# Side-chain replacements in a minibinder against a putative pre-16S rRNA nuclease

The target was a putative pre-16S rRNA nuclease, possibly a single domain of it, from an unclassified member of the Ignavibacteriota. Its site combined strand residues, a loop bearing acidic and hydrophobic side chains, and neighbouring helices.

Target sequence: MSKYKYKRIVCFDYGLKRIGFAVSDELHITVRPHRLFDATSKSLFDDILEELKLQNAGLIVIGQPIRYDGQSSEVLEAIENFREKLSAITKIDVTLYDENFSSKEAMSMMLANGKKKKDRRKKGNLDMTAAAVILRNFINENE

Starting binder, 63 residues in three helices: MIEEEMREVLKEIRRALREAGLSEDIVRNLAEEVSKIPPEFFPYYLANFRKAKRKVKRKLEEQ

Co-folded model of the target and the binder:
């Protein structure tokens, strides 16, 4: 049973400098990249709270890379801190989703669809697309 | 061709949602979200449409 029917599912692709953000529709049929957040902004969580209200979000997904030897603990710790903060300041369910290769898949999608080097130079296009890939995979696994 | 296929899939989903009794606001909001999908990414999201379309179509055939 869909606990989140008629509310959007949203996804963050967390990074130490930039956070990609993607949204679903209210019936969870489509996903799309939406925006970028500056992870170093002093207003980060205020901006996120405003956006979550605008989107009528009912579930927050945060992508978490599956651990391998040599992975940076700094990013994994930051993801957990980000999850804890969102859970504390919202009344929205927050879940981690284990995934890898979303940035590679996002890059492949951009190249296969004729994205030029100039489009990739726009900071955040890859991050937002990766967030949409994560969200698509999450929705497909949890229908 | 991709844009035309997208338009046809959306038309069928709209029809099926209306026949299932969903409000016009919900149908319109979905159409707006589909219109925001950049055409270069539509092939990667089309499987979700086709799955949803098949699910809705099955309900209609059960009537």
């Amino acid at each position: 049973m869909s606990k989140y029917k008629y509310k959007r599912i949203v996804c963050f692709d967390y990074g130490l400098k930039r956070i990609g953000f993607a949204v679903s529709d209210e019936l969870h049929i489509t996903v799309r990249p939406h925006r970028l957040f500056d992870a170093t902004s002093k207003s980060l969580f205020d901006d996120i709270l405003e956006e979550l209200k605008l989107q009528n979000a009912g579930l927050i997904v945060i992508g978490q890379p599956i651990r391998y030897d040599g992975q940076s603990s700094e990013v994994l710790e930051a993801i957990e801190n980000f999850r804890e903060k969102l859970s504390a300041i919202t009344k929205i369910d927050v879940t981690l989703y284990d995934e890898n290769f979303s940035s590679k898949e996002a890059m492949s999608m951009m190249l296969a669809n004729g994205k030029k080097k100039k489009d990739r130079r726009k900071k955040g296009n890859l991050d937002m697309t990766a967030a949409a890939v994560i969200l698509r995979n999450f929705i497909n696994e949890n229908e | 061709m991709i844009e035309e296929e997208m338009r046809e899939v959306l038309k069928e989903i709209r029809r099926a949602l209306r026949e299932a009794g969903l409000s016009e606001d919900i149908v319109r909001n979905l159409a707006e979200e589909v219109s925001k999908i950049p055409p270069e990414f539509f092939p990667y999201y089309l499987a979700n449409f086709r799955k949803a379309k098949r699910k809705v179509k099955r309900k209609l055939e059960e009537q």

All structures and binding effects were predicted from computer models, and none was measured. Each step altered the working design, the best obtained so far, and was compared with it.

## Step 1: Glu33Gly

Glu33Gly was predicted to reduce affinity and was discarded. Glu33, in the binder's second helix, had formed salt bridges with target Arg8 and Arg32 and rested against target Asp25. The variant could not be placed reliably. Glycine probably cost both charge pairing and helix stability.

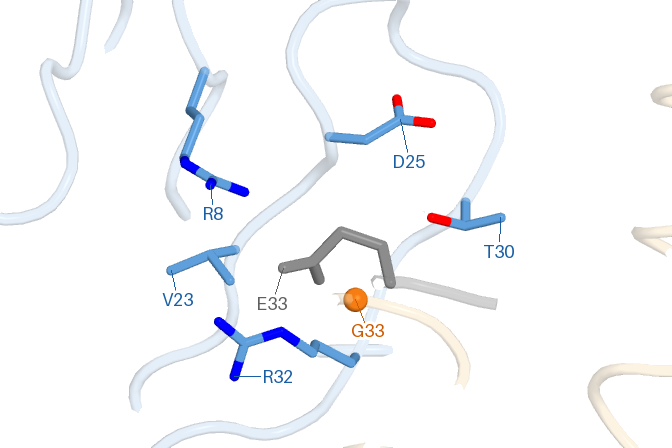
Glu33Gly near target Arg8, Asp25 and Arg32, with the old side chain gray, the new one orange and target residues blue. These views use one predicted model apiece and draw its polar contacts as dashes; the discussion ignores those that don't recur across predictions.

## Step 2: Asn29His and Phe49Asn

With Asn29His and Phe49Asn, the binder was expected to bind more loosely, and neither was kept. Binder Asn29 had hydrogen-bonded to target Glu26, while Phe49, in the third helix, had lain against target Ile29. No dependable pose emerged. Disturbing either the polar or the hydrophobic contact could have been responsible.

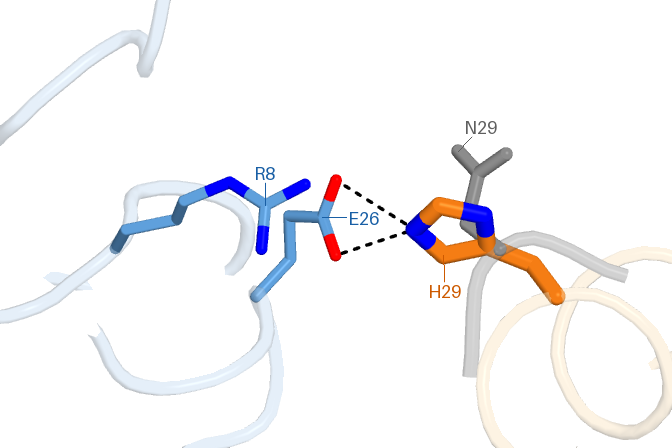
Asn29His beside target Arg8 and Glu26.

## Step 3: Asn29Arg and Ile37Tyr

Asn29Arg with Ile37Tyr counted as a loss for predicted binding and was dropped. The binder's loop residue Ile37 had touched target Thr30. Arginine might in principle have paired with target Glu26, but both replacements added bulk, and the pose was too uncertain to assign a cause.

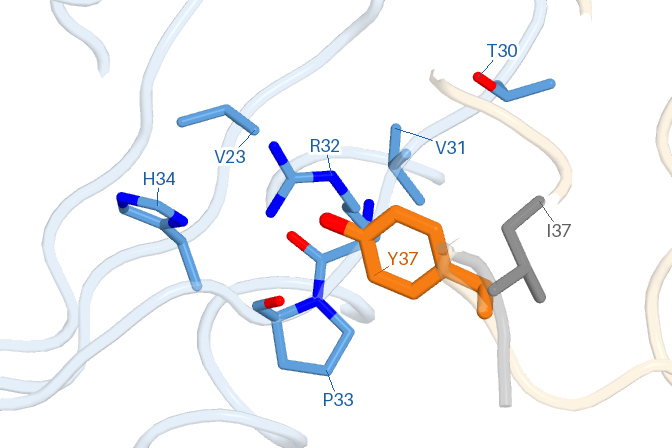
Ile37Tyr, laid onto the earlier design's pose, near target Thr30, Val31 and Arg32.

## Step 4: Glu33Asp

Carrying Glu33Asp, the binder was predicted to bind more readily, and it became the working design. Aspartate preserved the salt bridges to target Arg8 and Arg32 and the contact with target Asp25. Elsewhere, binder Lys55 paired with target Glu143 and binder Asn29 settled against target Glu26, while binder Ile26 left target Leu27. The shorter acid may have seated the helix better.

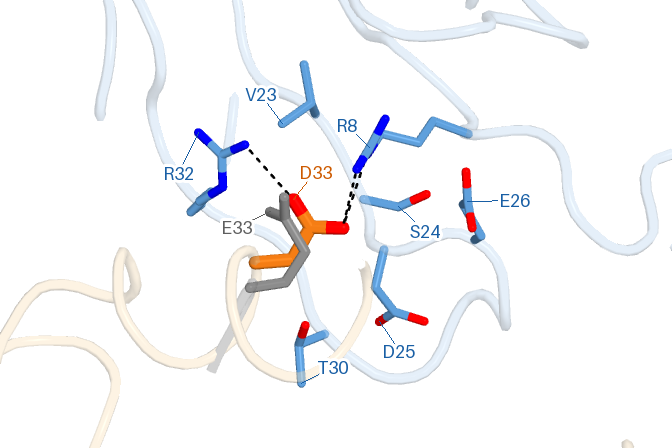
Glu33Asp with target Arg8, Asp25 and Arg32.

## Step 5: Leu30Pro and Lys36Asn

Against the working design, Leu30Pro with Lys36Asn was computed to be worse and was rejected. In the binder's second helix, Leu30 had contacted target Asp25, and Lys36 had sat near the like charge of target Arg32. The variant had no trustworthy pose. Proline may have distorted the helix, outweighing any relief of repulsion.

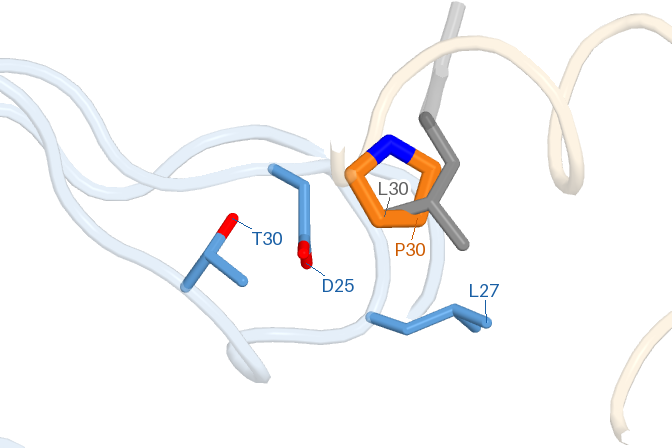
Leu30Pro near target Asp25, Leu27 and Thr30.

## Step 6: Leu22Met and Gln63Met

Leu22Met with Gln63Met was neutral for predicted affinity, so the working design stood. In the binder's first loop, Met22 lay against target Tyr6, which leucine had only grazed, and binder Ile26 regained target Leu27. The terminal Gln63 had brushed target Lys5, whereas methionine made no lasting contact. These peripheral changes apparently mattered little overall.

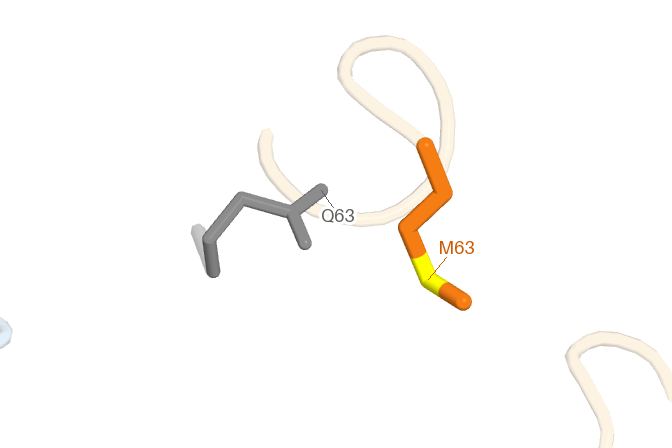
Gln63Met, with the old binder laid onto the new pose and no target residue near enough to draw.

## Step 7: Glu40Trp and Tyr45Ser

Once Glu40Trp and Tyr45Ser were introduced, the modelled binding was tighter, and both were carried forward. At the start of the binder's third helix, Glu40 had contacted target Met109, Met110 and Asn113. Tryptophan lay against target Met110, Lys115 and Thr129, retaining a backbone hydrogen bond to Asn113. Binder Tyr45 had touched target Thr30 and bonded to the backbone of target Val31, which serine engaged backbone to backbone.

The pose shifted, bringing binder Ile37 and Phe41 onto target Arg32 and breaking the salt bridge from binder Lys55. The smaller residue 45 may have allowed a closer approach, but neither replacement was tested alone.

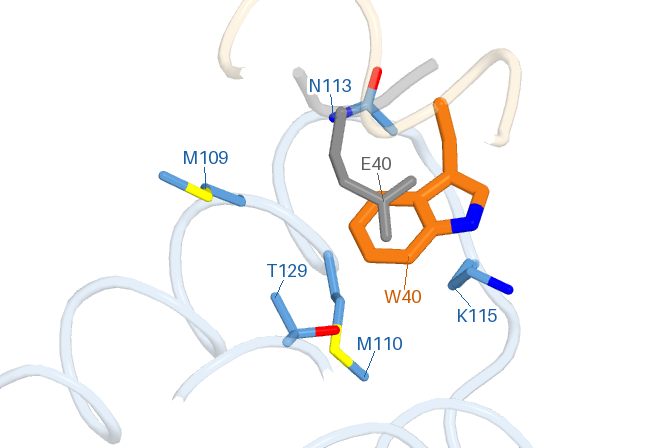
Glu40Trp among target Met109, Met110, Asn113, Lys115 and Thr129.

## Step 8: Ile37Val and Phe41Tyr

Ile37Val with Phe41Tyr was a setback for predicted binding and was not retained. Valine kept target Arg32 but lost target Thr30. Tyrosine kept the contacts of binder Phe41 with target Val31, Arg32, Pro33, Thr129 and Ala132, and added Met109. Binder Trp40 lost its backbone bond to target Asn113. The hydroxyl may have suited this largely nonpolar pocket poorly, or the shortened residue 37 may have been at fault.

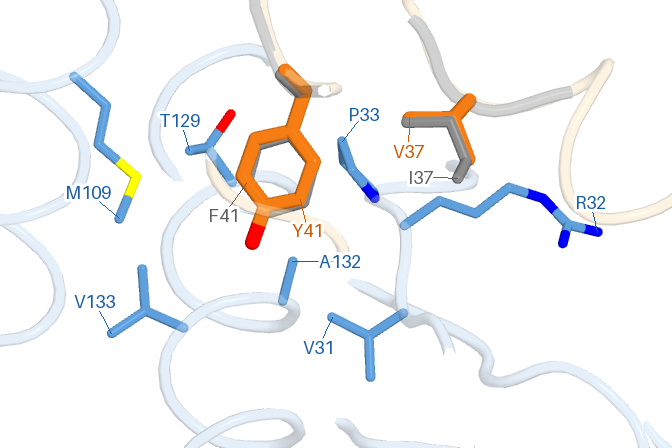
Phe41Tyr and Ile37Val with target Val31, Arg32, Pro33, Met109, Thr129 and Ala132.

## Step 9: Lys36Gln and Ser45Trp

Bearing Lys36Gln and Ser45Trp, the binder was expected to bind much as before, and the pair was set aside. Glutamine replaced the like-charge encounter with target Arg32 by a hydrogen bond. Tryptophan touched and hydrogen-bonded to target Thr30, giving up the backbone bond to target Val31. The pose moved, and binder Asn29 lost its bond to target Glu26. Gains and losses plausibly cancelled.

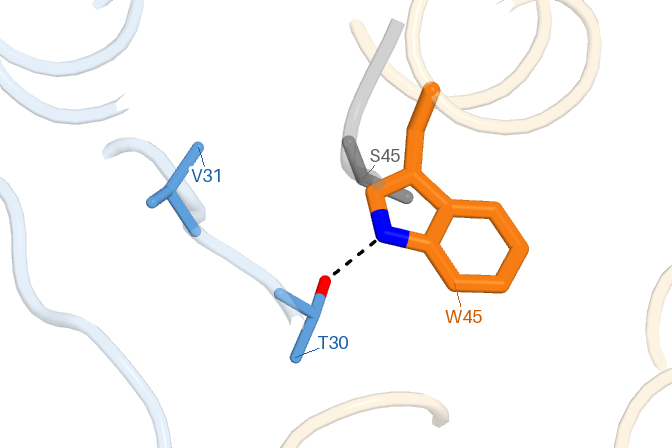
Ser45Trp beside target Thr30 and Val31.

## Step 10: Tyr44Phe

Compared with the working design, Tyr44Phe was computed to be equivalent and was not adopted. This third-helix residue lost its hydrogen bond to target Asn113 but kept its contact with target Met109 and its backbone bond to target Arg136. The hydroxyl therefore seemed dispensable in this pose.

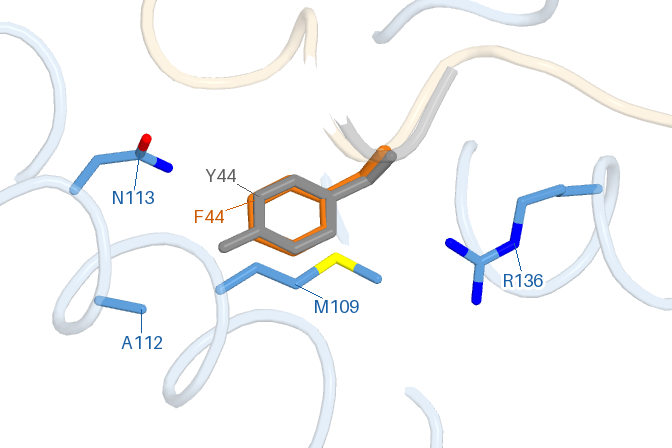
Tyr44Phe near target Met109, Asn113 and Arg136.

## Step 11: Leu22Val and Val56Tyr

Leu22Val with Val56Tyr enhanced predicted affinity, and both entered the working design. Binder residue 22 had skimmed target Tyr6 and Leu27, and now skimmed only Tyr6. Tyr56, in the third helix, just reached target Leu27 and Ile29, where valine had made no steady contact. Such faint contacts did not explain the gain. Indirect adjustments may have contributed, since binder Phe49 reached target Thr30 and binder Pro43 reached target Asn113, although other contacts lapsed.

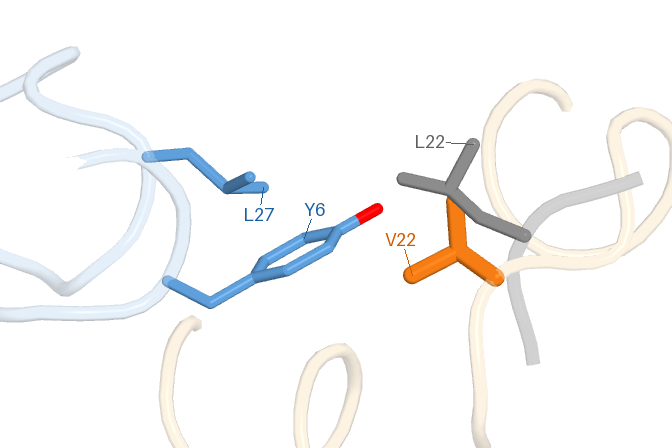
Leu22Val near target Tyr6 and Leu27.

## Step 12: Trp40Glu and Asn48Arg

With Trp40Glu and Asn48Arg, the binder was predicted to bind more tightly, and both were kept. Glutamate gave up tryptophan's contact with target Met110 and its backbone bond to target Asn113, but touched target Met109 and formed a salt bridge with target Lys115. Binder Asn48 had scarcely reached the target. Arginine lay along target Ile29, bonded to the backbone of target His28 and Ile29, and paired with target Glu143. Binder Tyr44 also gained a hydrogen bond to target Asn140. Complementary charges at both positions probably helped, in unknown proportions.

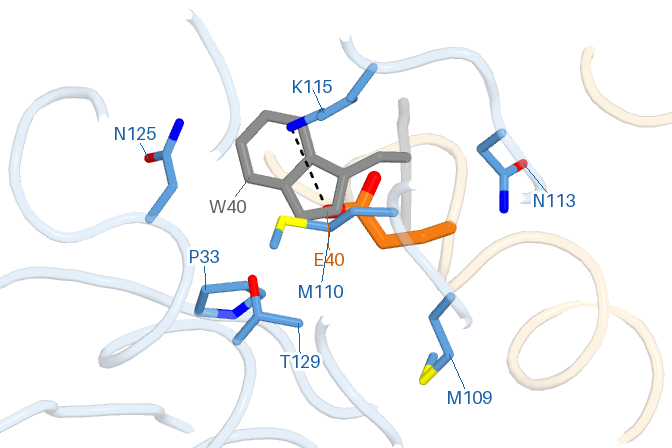
Trp40Glu among target Met109, Met110, Asn113 and Lys115.

## Step 13: Leu30Phe and Arg48Lys

Leu30Phe with Arg48Lys was a draw for predicted binding, leaving the working design unchanged. Phenylalanine extended leucine's contact with target Asp25 to target Leu27 and Ile29. Lysine kept the salt bridge to target Glu143 and bonded to target Asn140, but lost arginine's bonds to the loop backbone. Better packing may have offset that loss.

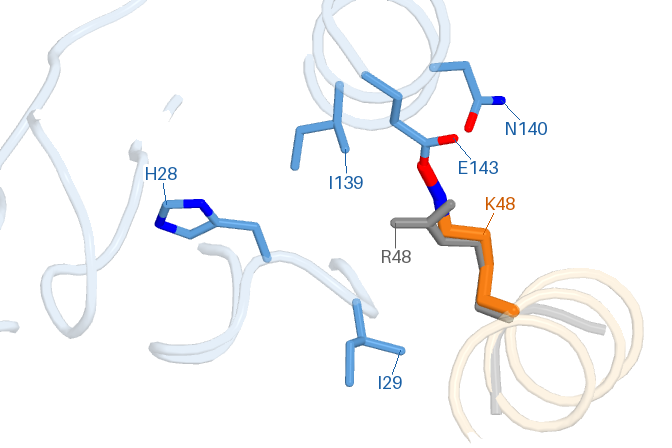
Arg48Lys with target His28, Ile29, Asn140 and Glu143.

## Step 14: Glu40Asp and Ala52Ile

Given Glu40Asp and Ala52Ile, the binder was expected to bind less readily, and both were dropped. Aspartate hydrogen-bonded to target Asn113 and traded target Met109 for Met110, but lost the salt bridge to target Lys115, perhaps for lack of reach. Isoleucine, in the third helix, contacted target Ile29 just as alanine had, so its extra bulk found no new partner.

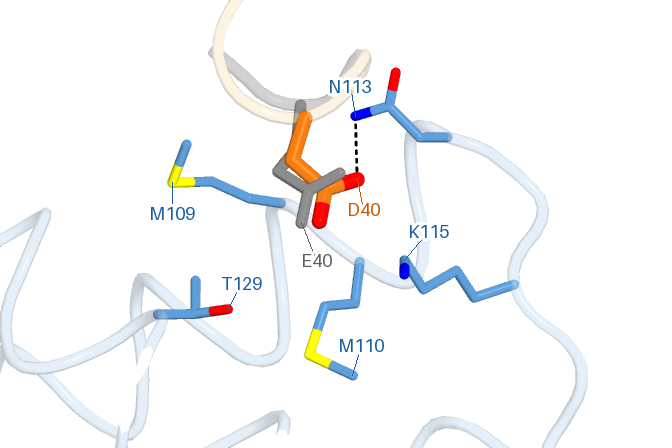
Glu40Asp near target Met109, Met110, Asn113 and Lys115.

## Step 15: Ala16Leu and Leu30Phe

Relative to the working design, Ala16Leu with Leu30Phe was computed to be better and was adopted. Phenylalanine again spread from target Asp25 onto the hydrophobic Leu27 and Ile29, this time with binder Arg48 intact. Residue 16, in the binder's first helix, made no persistent target contact in either form. The ring offered the likelier explanation, although an effect of Leu16 on the fold could not be excluded.

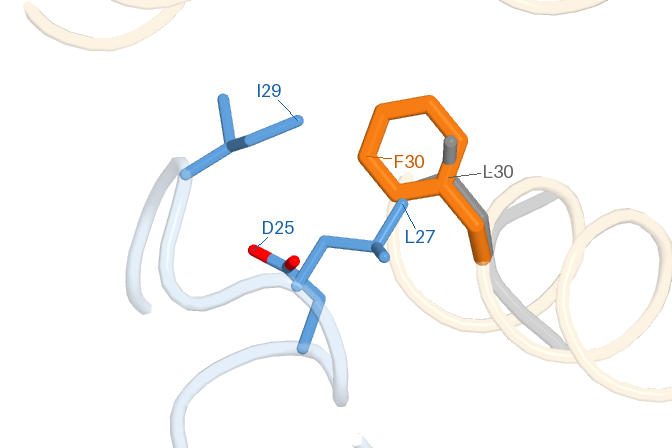
Leu30Phe with target Asp25, Leu27 and Ile29.

## Step 16: Ile26Asp and Glu40Trp

Ile26Asp with Glu40Trp lowered predicted affinity and was rejected. Binder Ile26 had rested on target Tyr6 and Leu27. Aspartate lost Leu27 and brought a like charge near target Glu26, which lost its bond to binder Asn29. Tryptophan moved onto target Pro33 and Thr129, forfeiting the salt bridge to Lys115. Because Trp40 had accompanied a gain in step 7, the misplaced acid was a plausible cause, though not an isolated one.

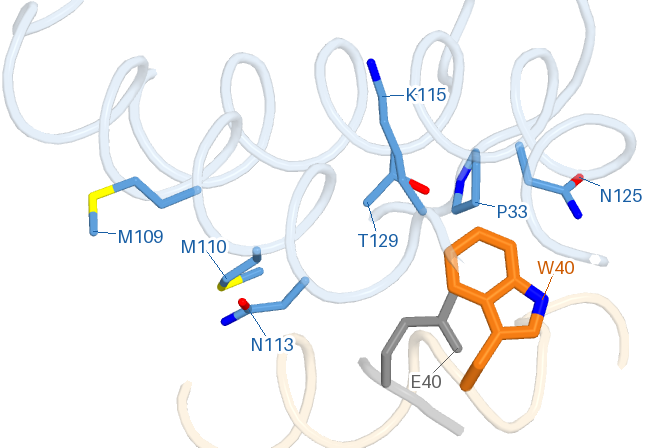
Glu40Trp near target Pro33, Lys115 and Thr129.

## Step 17: Glu40Ser and Ala52Lys

After Glu40Ser and Ala52Lys, the modelled binding was looser, and neither was retained. Serine kept target Met109 and hydrogen-bonded to target Asn113, but could not form the salt bridge with target Lys115. Lysine touched target Ile29, as alanine had, without finding an acidic partner. Binder Tyr44 also lost its bond to target Asn140. The missing charge pair may again have contributed.

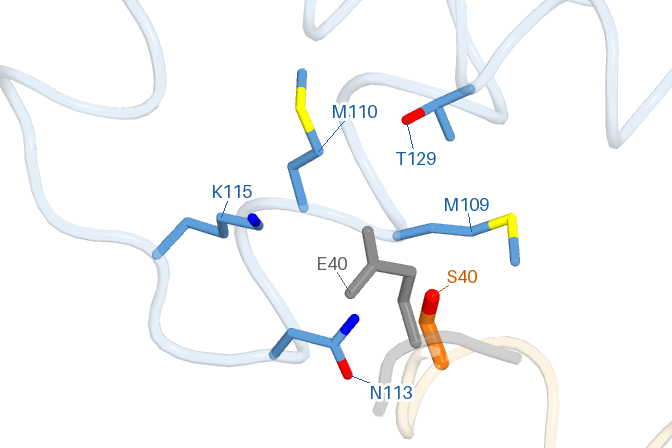
Glu40Ser beside target Met109, Asn113 and Lys115.

## Step 18: Pro38Lys and Phe41Leu

Pro38Lys with Phe41Leu lost ground in predicted binding and was discarded. The binder's loop proline had rested on target Pro33, whereas lysine found no stable contact. Leucine touched only Pro33, surrendering phenylalanine's contacts with target Val31, Met109, Thr129 and Ala132. An underfilled pocket and a more flexible loop were both plausible causes.

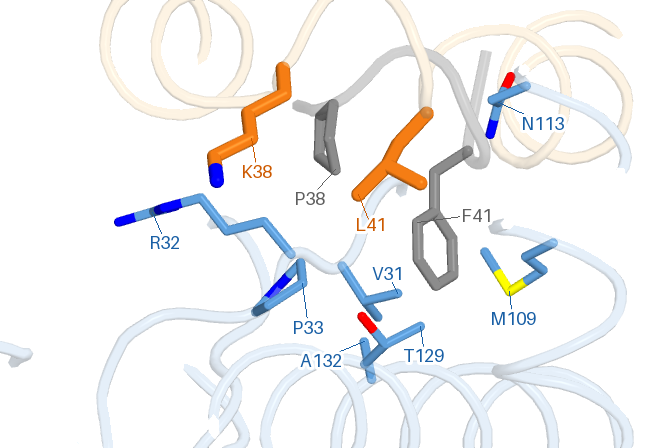
Phe41Leu and Pro38Lys with target Val31, Pro33, Met109, Thr129 and Ala132.

## The resulting design

The best design was that of step 15, predicted to bind far better than the starting binder and with a confidently modelled interface. It carried Ala16Leu, Leu22Val, Leu30Phe, Glu33Asp, Tyr45Ser, Asn48Arg and Val56Tyr, while position 40 had returned to glutamate.

Final sequence: MIEEEMREVLKEIRRLLREAGVSEDIVRNFAEDVSKIPPEFFPYSLARFRKAKRKYKRKLEEQ

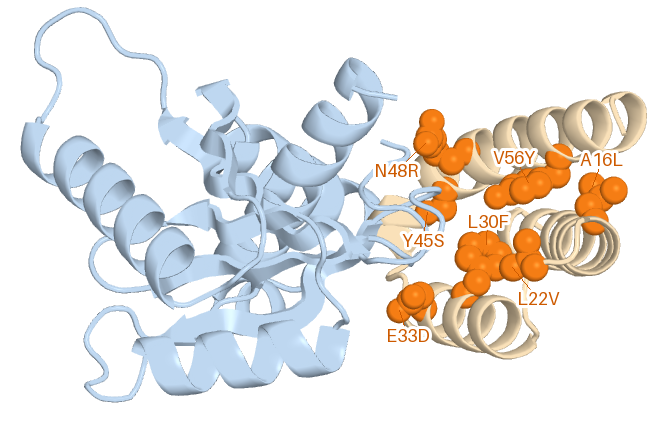
The final complex, with the target pale blue, the binder pale orange and side chains that differ from the start as orange spheres.

## What the target wanted

The predictions favored hydrophobic cover for the target loop around Leu27 and Ile29, supplied by binder Leu17, Ile26, Phe30, Phe49 and Ala52. They also favored phenylalanine at binder position 41, in the pocket lined by target Val31, Pro33, Met109, Thr129 and Ala132.

Around these contacts, they favored matched charges of suitable length: binder Asp33 for target Arg8 and Arg32, binder Glu40 for target Lys115, and binder Arg48 for target Glu143 and the loop backbone. Binder Asn29 provided a neutral hydrogen-bonding partner for target Glu26.

The changes to avoid were glycine at binder position 33, proline at 30, an acid at 26, short polar residues at 40, larger ones at 52, and departures from Asn29, Ile37, Pro38, Phe41 or Phe49. Apart from the glycine, all were tried only in pairs, so their individual predicted costs remained uncertain.